# Designing a minibinder against a Micrococcus DUF3806 protein

The target is a DUF3806 domain-containing protein from Micrococcus.

Target sequence: MVSMTEDAAQKNAPHTDAVGPLTDAEEQWVQDRLGFARQEGVDHLELDQVSAYADRQLAAVQAGELEPEVASVMLDVVAVLLGEHLGAAHGLQWVTVRDDDGTHLGLRDPFSSAVVFPQSTVGTHWNDGATGWVPQFVEWFGGQVRQVRGQG

Starting binder: MGFYYLVKNKEELEKFLKNRKEYYKKKLEEEKNLGPFERKFYEEALEFLETLDIEEALEIIEKKKVLLFYESGNGKKLAIYTPSDYEEEIKR

This is the structural model for those sequences.
Amino acid sequence: MVSMTEDAAQKNAPHTDAVGPLTDAEEQWVQDRLGFARQEGVDHLELDQVSAYADRQLAAVQAGELEPEVASVMLDVVAVLLGEHLGAAHGLQWVTVRDDDGTHLGLRDPFSSAVVFPQSTVGTHWNDGATGWVPQFVEWFGGQVRQVRGQG
Amino acid sequence: MGFYYLVKNKEELEKFLKNRKEYYKKKLEEEKNLGPFERKFYEEALEFLETLDIEEALEIIEKKKVLLFYESGNGKKLAIYTPSDYEEEIKR
């Protein structure tokens, strides 16, 4: 008990808050990806555009057209597009969730316990080779948020 | 594909457990046209929450500061996760 508590305090010196707002660097990271998508002609508010972009990037990855480093960046761009859409659609806020292994960007509902991690969401669907999933996910996620908010 | 419930302490854990158990029980009792996959999910999720080791869950919260409950939309499962399951680095 005491040893574990002391170890957690030492390890968490840079992790004083497990959930918090984005740092300036993290905000810039998000804005850079959003800006890149805008240069590509993608408006995060337009669900069809986000969906088509996600499908297009997955197809390029599957075709071997992107170096792995580039594919990783494109996953991040799609994730930011998804997160920004969800934030606008459902009033979610970007947060950083930190543990002793790292930092994870997500979006949190300020009115419930709901959280989404867009990079994980995109990555899971890409690993499955899934296309066309974005509109269904957005609709399903919204239903879940409304349901959880209703439980108070 | 996933929906996460974030809990940070005992009070939030207890509230989450109560609310989600009541939700799954209600779905099982009131949904007359519940599909077989949906029924299976609600039954398994309810059992998972009813048999959850509270002391173990609280130990995870104490060590990791948060606990995540993951609900899959496409595979319909409920599980415990920690933030470190998916790591993300910030690029400049």
């Amino acid at each position: 008990m005491v040893s574990m508590t002391e170890d957690a305090a030492q390890k968490n010196a840079p992790h004083t808050d497990a959930v918090g707002p984005l740092t300036d660097a993290e905000e810039q990271w998000v804005q850079d990806r959003l800006g890149f998508a805008r240069q590509e002609g993608v408006d995060h508010l337009e669900l069809d555009q986000v969906s088509a972009y996600a499908d297009r990037q997955l197809a390029a990855v599957q075709a071997g057209e992107l170096e792995p480093e580039v594919a990783s960046v494109m996953l991040d761009v799609v994730a930011v597009l998804l997160g920004e859409h969800l934030g606008a659609a459902h009033g979610l806020q970007w947060v950083t969730v930190r543990d002793d292994d790292g930092t994870h960007l997500g979006l949190r509902d300020p009115f419930s316990s709901a959280v989404v991690f867009p990079q994980s969401t995109v990555g899971t669907h890409w690993n499955d080779g899934a296309t066309g999933w974005v509109p269904q996910f957005v609709e399903w996620f919204g239903g879940q948020v409304r349901q959880v908010r209703g439980q108070g | 594909m996933g929906f996460y419930y974030l809990v940070k302490n005992k009070e939030e854990l207890e509230k989450f457990l109560k609310n989600r158990k009541e939700y799954y029980k209600k779905k099982l009792e009131e949904e007359k046209n519940l599909g077989p996959f949906e029924r299976k999910f609600y039954e398994e999720a309810l059992e998972f929450l009813e048999t959850l080791d509270i002391e173990e869950a609280l130990e995870i919260i104490e060590k990791k500061k948060v606990l995540l409950f993951y609900e899959s939309g496409n595979g319909k499962k409920l599980a415990i996760y920690t933030p470190s399951d998916y790591e993300e680095e910030i690029k400049r």

Nothing here is measured in a lab: every structure and every outcome is a computed prediction.

1. The predicted effect of F3I/G73E on binding, judged against the starting design, is an improvement. On the binder's first strand, Ile3 keeps the phenylalanine's contacts with target Trp140, Phe141 and Gln144 but reaches less widely. In a binder loop, Glu73 lies against target Phe137 and Trp140, where glycine only grazed Trp140. Either a better fit or extra cover for these rings could explain the gain, and both changes are kept.

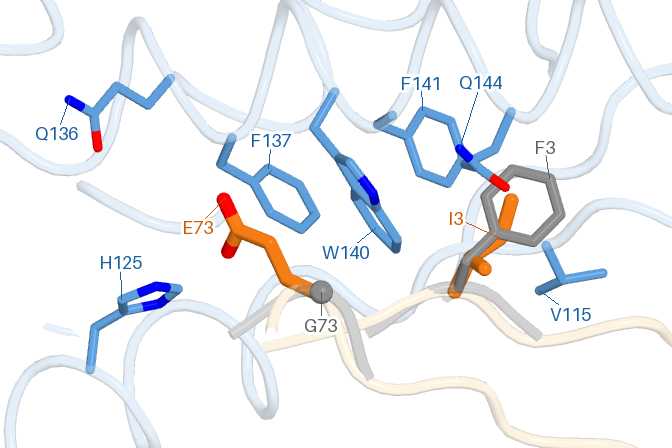
F3I/G73E beside target Phe137, Trp140, Phe141 and Gln144, with old side chains in gray, new ones in orange and target residues in blue. Here and below, any dashes link polar atoms that lie close in one sampled model; the description keeps to bonds found in a majority of the models.

2. The predicted affinity of the L6R/Y23R mutant falls far below that of the best design so far. Binder Leu6 sat among target Val19, Val97 and Val115, while Tyr23, on the first helix, rested on target Gln147. The mutant cannot be placed reliably. Forcing a charge among the valines is a plausible cause, though Y23R may contribute.

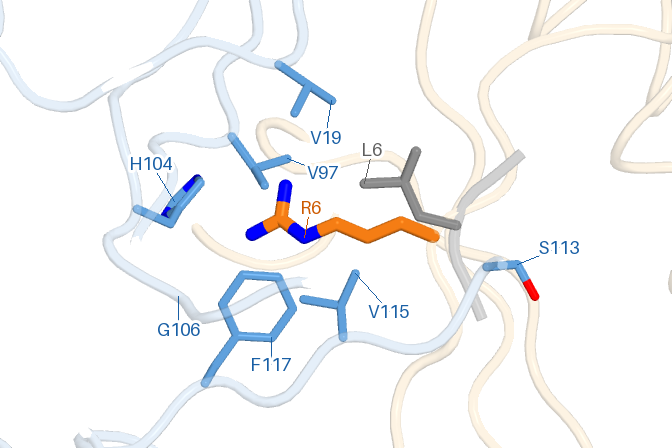
L6R laid onto the earlier design's pose, near target Val19, Val97 and Val115.

3. With K65Y engineered into the binder, the target is expected to find it an essentially unchanged partner. This binder loop position trades contact with target Ala18 for His15, Asp99 and Asp100. The exchange seems to be an even one, and Lys65 stays.

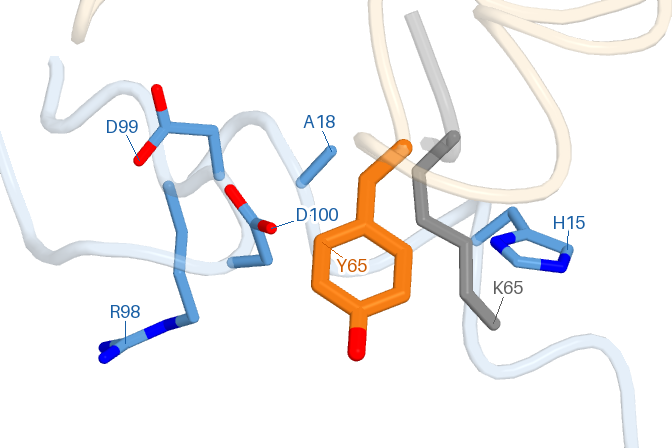
K65Y with target His15, Ala18, Asp99 and Asp100.

4. With Y4D/Y86L, the binder is predicted to hold the target far less tightly. Binder Tyr4 made a backbone hydrogen bond to target Val115 and lay against Val115 and Phe117. Tyr86, on the binder's fourth helix, met target Phe117 and Ser120. No trustworthy arrangement emerges for the mutant. Aspartate probably suits this hydrophobic strand pairing poorly, but its effect is not isolated.

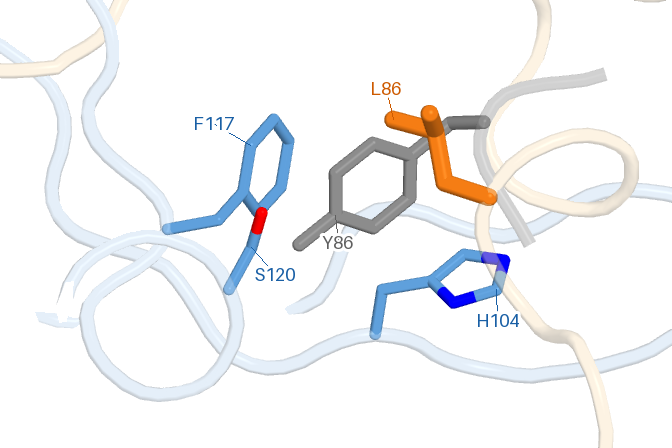
Y86L laid onto the earlier design's pose, near target His104, Phe117 and Ser120.

5. When introduced into the binder, G2N/E73K has little effect on computed binding. Binder Asn2, like the glycine before it, only skims the target's aromatic residues. Binder Lys73 keeps contact with target Trp140 but loses Phe137. Tolerance of the reversed charge suggests that position 73 need not be acidic. Neither change is kept.

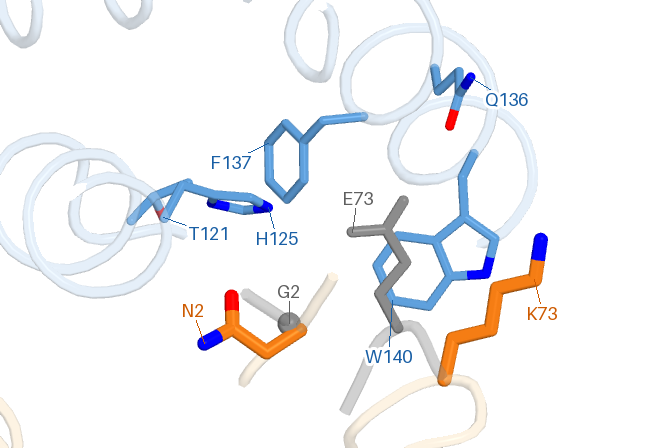
G2N/E73K with target Thr121, Phe137 and Trp140.

6. Judged against the best design so far, Y86I brings an improvement in predicted binding. The binder's tyrosine touched target Phe117 and hydrogen-bonded to Ser120. Isoleucine gives up that bond and settles against target His104 and Phe117. A compact hydrophobic side chain apparently fits well enough to outweigh the lost bond, and the change is carried forward.

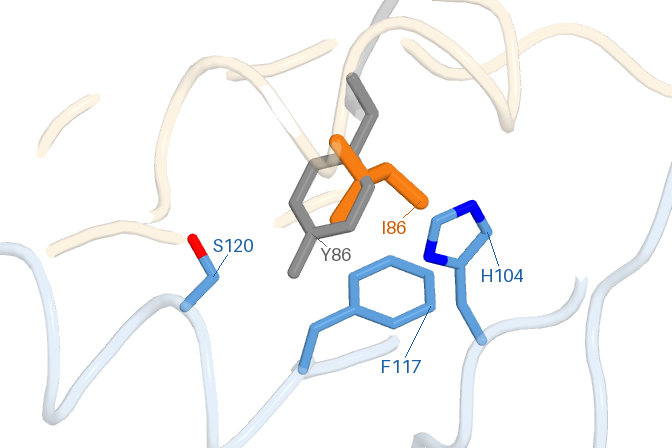
Y86I with target His104, Phe117 and Ser120.

7. The modelled affinity of I3R/R92V trails that of the best design so far by a wide margin. Binder Ile3 nestled against target Ala114, Trp140, Phe141 and Gln144, whereas the terminal Arg92 only brushed target Asn127. The mutant has no dependable placement, most likely because arginine brings a charge into the largely nonpolar site around position 3.

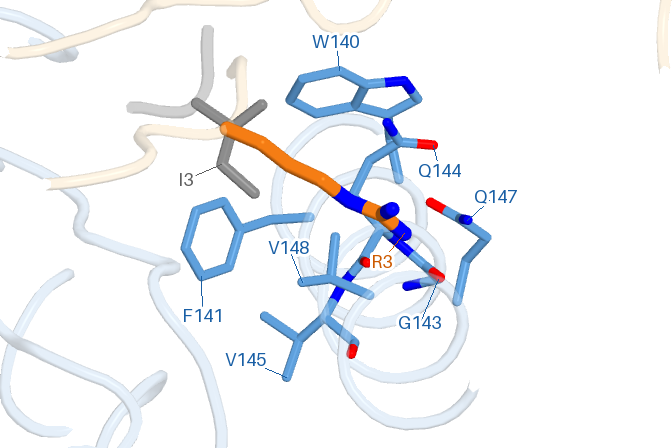
I3R laid onto the earlier design's pose, near target Trp140, Phe141 and Gln144.

8. If E71P/E89L is built in, the target is predicted to find the binder a much looser partner. Both binder glutamates made only glancing contacts. Leu89 remains peripheral and Pro71 has no lasting contact, but binder Tyr4 and Leu6 lose their packing against target Val115 and Val97, respectively. Proline lacks a backbone hydrogen-bond donor, so it may distort the binder's second strand and disturb the first.

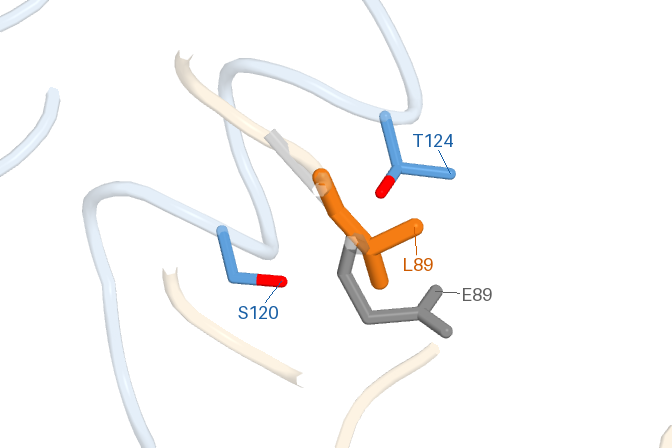
E89L with target Ser120 and Thr124.

9. With R92Y, the binder is expected to bind about as tightly as before. Its last residue goes from grazing target Asn127 to lying against Ala71 and Ser72, while binder Ser84 loses hydrogen bonds to target Asp99 and Asp101. The gains and losses may cancel, and Arg92 stays.

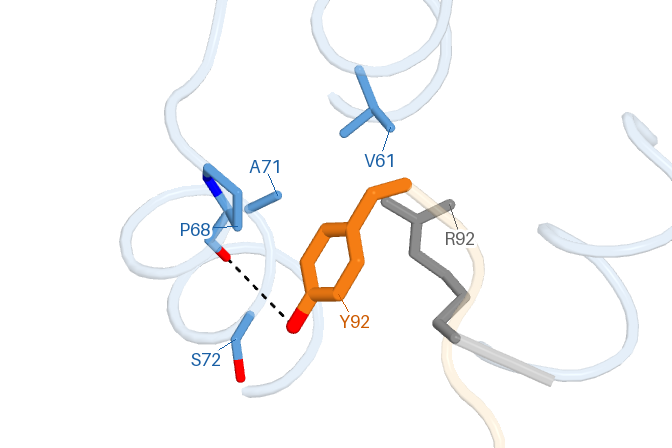
R92Y near target Ala71 and Ser72, with the old binder laid onto the new pose.

10. Introducing L68S/E73D severely impairs predicted binding. Leu68, on the binder's second strand, leaned on target Phe117, a contact that the small, polar serine does not sustain. Binder Asp73 still meets target Phe137 and Trp140. That points toward the lost leucine, although the shorter acid could share the blame.

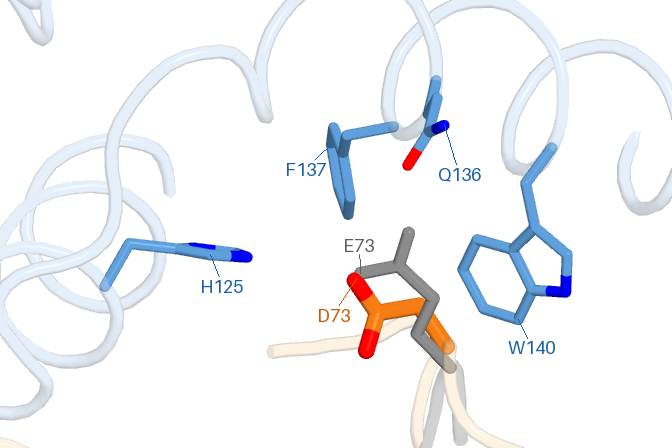
E73D with target His125, Phe137 and Trp140.

11. The computed effect of K15L/K64A on binding is roughly neutral. On the binder's first helix, Leu15 loses the lysine's hydrogen bond to the backbone of target Gly152. On its third, Ala64 gives up salt bridges to target Asp99 and Asp101. Such polar links may be worth little because water competes for them. Neither change is kept.

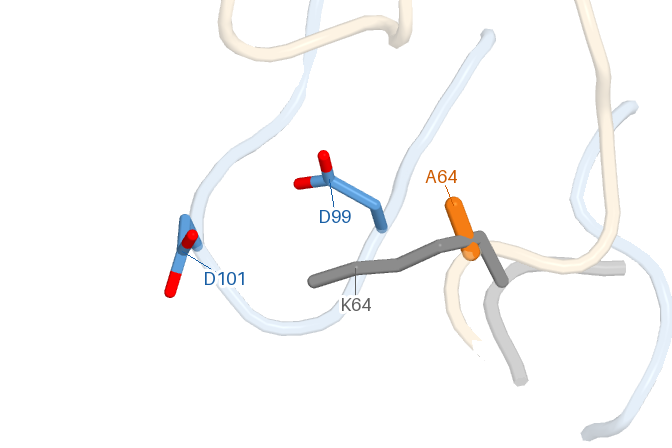
K64A with target Asp99 and Asp101.

12. The predicted affinity of L68I/I90L lags far behind that of the best design so far. Binder Leu90 touches target Gln119 and Ser120 just as isoleucine did, but binder Ile68 loses steady contact with target Phe117. Both mutants that replace Leu68 lose this contact and fare badly, suggesting that leucine's shape matters as well as its hydrophobicity.

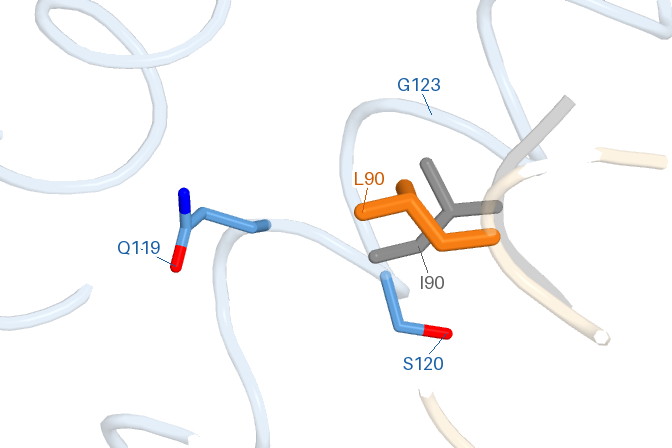
I90L with target Gln119, Ser120 and Gly123.

13. With M1G/N19E in place, the target is expected to find the binder a tighter partner. Binder Met1 lay against target Thr124 and His125, whereas Gly1 makes a backbone hydrogen bond to Thr124. Binder Glu73 gains a hydrogen bond to target His125, perhaps using the vacated space. Binder Glu19 still touches target Gln151 but loses the asparagine's hydrogen bonds. Both changes are carried forward.

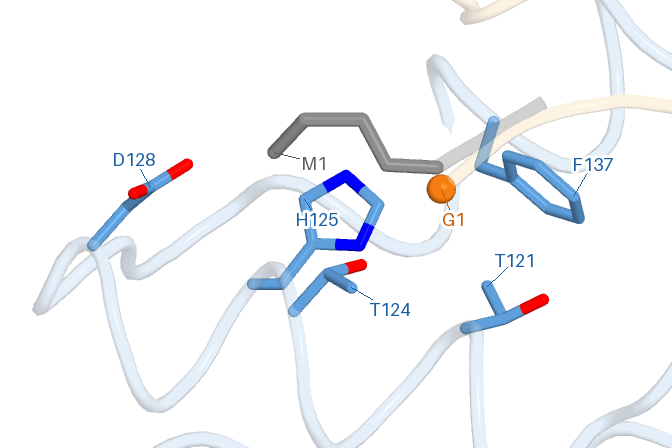
M1G with target Thr124 and His125.

14. With R20L/E71D, the modelled binder holds the target much less tightly. Arg20, on the binder's first helix, hydrogen-bonded to target Gln147 and Gln151. Leucine's side chain cannot do so and hardly reaches Gln151. Binder position 71 stays marginal to target Trp140 and Gln144. The lost bonds are a likely cause, though aspartate may also weaken the second strand.

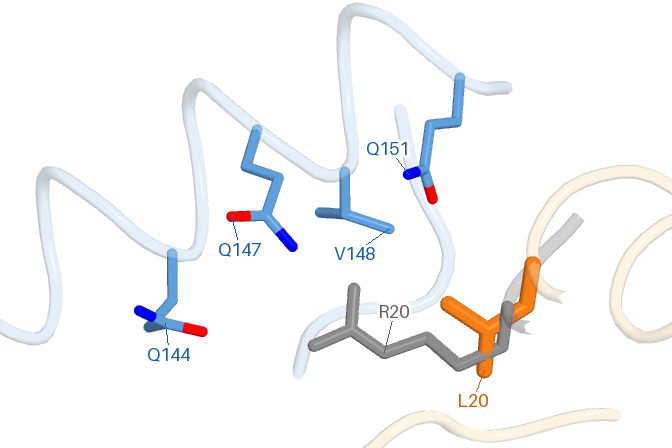
R20L with target Gln147 and Gln151.

15. When introduced into the binder, G2L/K15Y sharply impairs computed binding. Binder Leu2 reaches target Ser120, where glycine only skimmed the surface nearby. Binder Gly1 switches its hydrogen bond from target Thr124 to His125, and Ile3 and Tyr5 lose contact with target Ala114 and Ser113. Binder position 15 has no stable contact either way, so bulk at position 2 may be displacing the first strand.

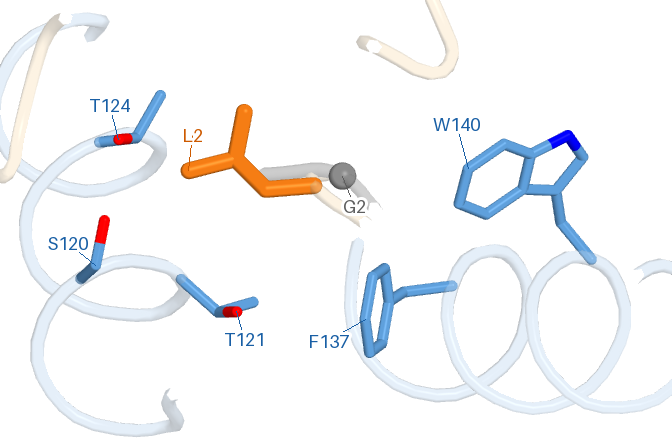
G2L with target Ser120, Thr124, Phe137 and Trp140.

16. Against the best design so far, the predicted effect of I90V is about neutral. On the binder's fourth helix, valine preserves both the contact with target Ser120 and the backbone hydrogen bond to Asn127, and also touches Gly123. Isoleucine's extra carbon seems dispensable, but the change is not kept.

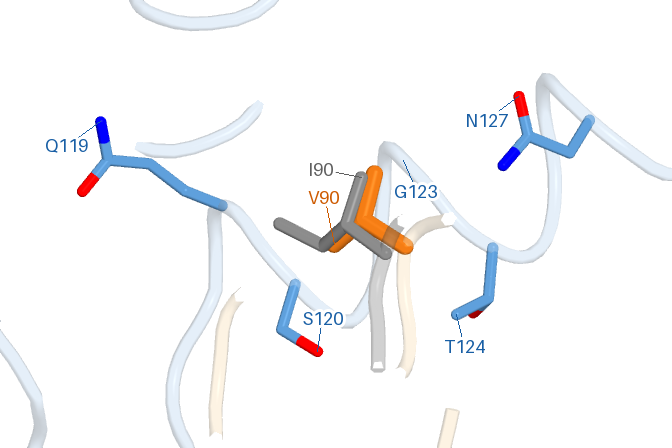
I90V with target Ser120, Gly123 and Asn127.

17. The computed affinity of E19N/E87T roughly equals that of the best design so far. Binder Asn19 regains its hydrogen bonds to target Gln151, while Thr87 only grazes target His104, where glutamate rested. Restoring asparagine at no evident cost hints that M1G drove the gain in mutant 13, though E87T clouds the comparison. Neither change is kept.

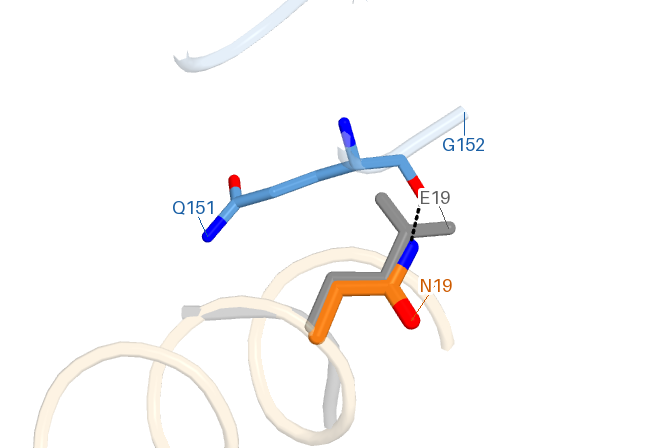
E19N with target Gln151 and Gly152.

18. If K65G is engineered in, the target is predicted to find the binder much the same partner. Both lysine and glycine in this binder loop only brush target Ala18. Together with K65Y, this suggests that the side chain matters little, and Lys65 stays.

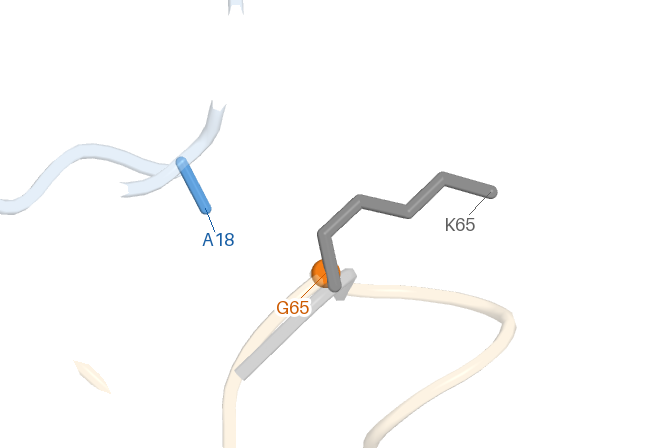
K65G with target Ala18.

The best design overall is mutant 13, which carries M1G/F3I/N19E/G73E/Y86I and is predicted to bind far better than the start.

Final binder: GGIYYLVKNKEELEKFLKERKEYYKKKLEEEKNLGPFERKFYEEALEFLETLDIEEALEIIEKKKVLLFYESENGKKLAIYTPSDIEEEIKR

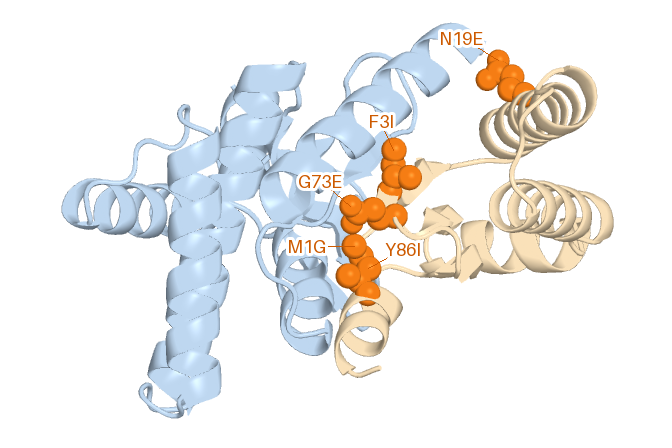
The whole final complex, with the target in pale blue, the binder in pale orange and the side chains that differ from the start as orange spheres.

The predictions favor a binder whose first strand pairs with the backbone of target Ser113 and Val115 and covers the nonpolar surface nearby. Binder Ile3 meets target Trp140 and Phe141, Tyr4 lies on target Val115 and Phe117, and Leu6 sits among the target's valines. Around target Phe117, shape appears to count, with leucine favored at binder position 68 and isoleucine over tyrosine at 86.

Beyond this core, the predictions favor glycine at binder position 1, a small residue at 2, a long side chain at 73 against target Trp140, and arginine at 20 to hydrogen-bond with target Gln147 and Gln151. Binder positions 64, 65, 90 and 92 look more forgiving. The results argue against charges at binder positions 3, 4 and 6, leucine at 2, and poor strand formers such as proline or aspartate at 71. Most of these preferences come from paired changes, so they remain inferences, and Y86I is the only predicted gain traced to a single change.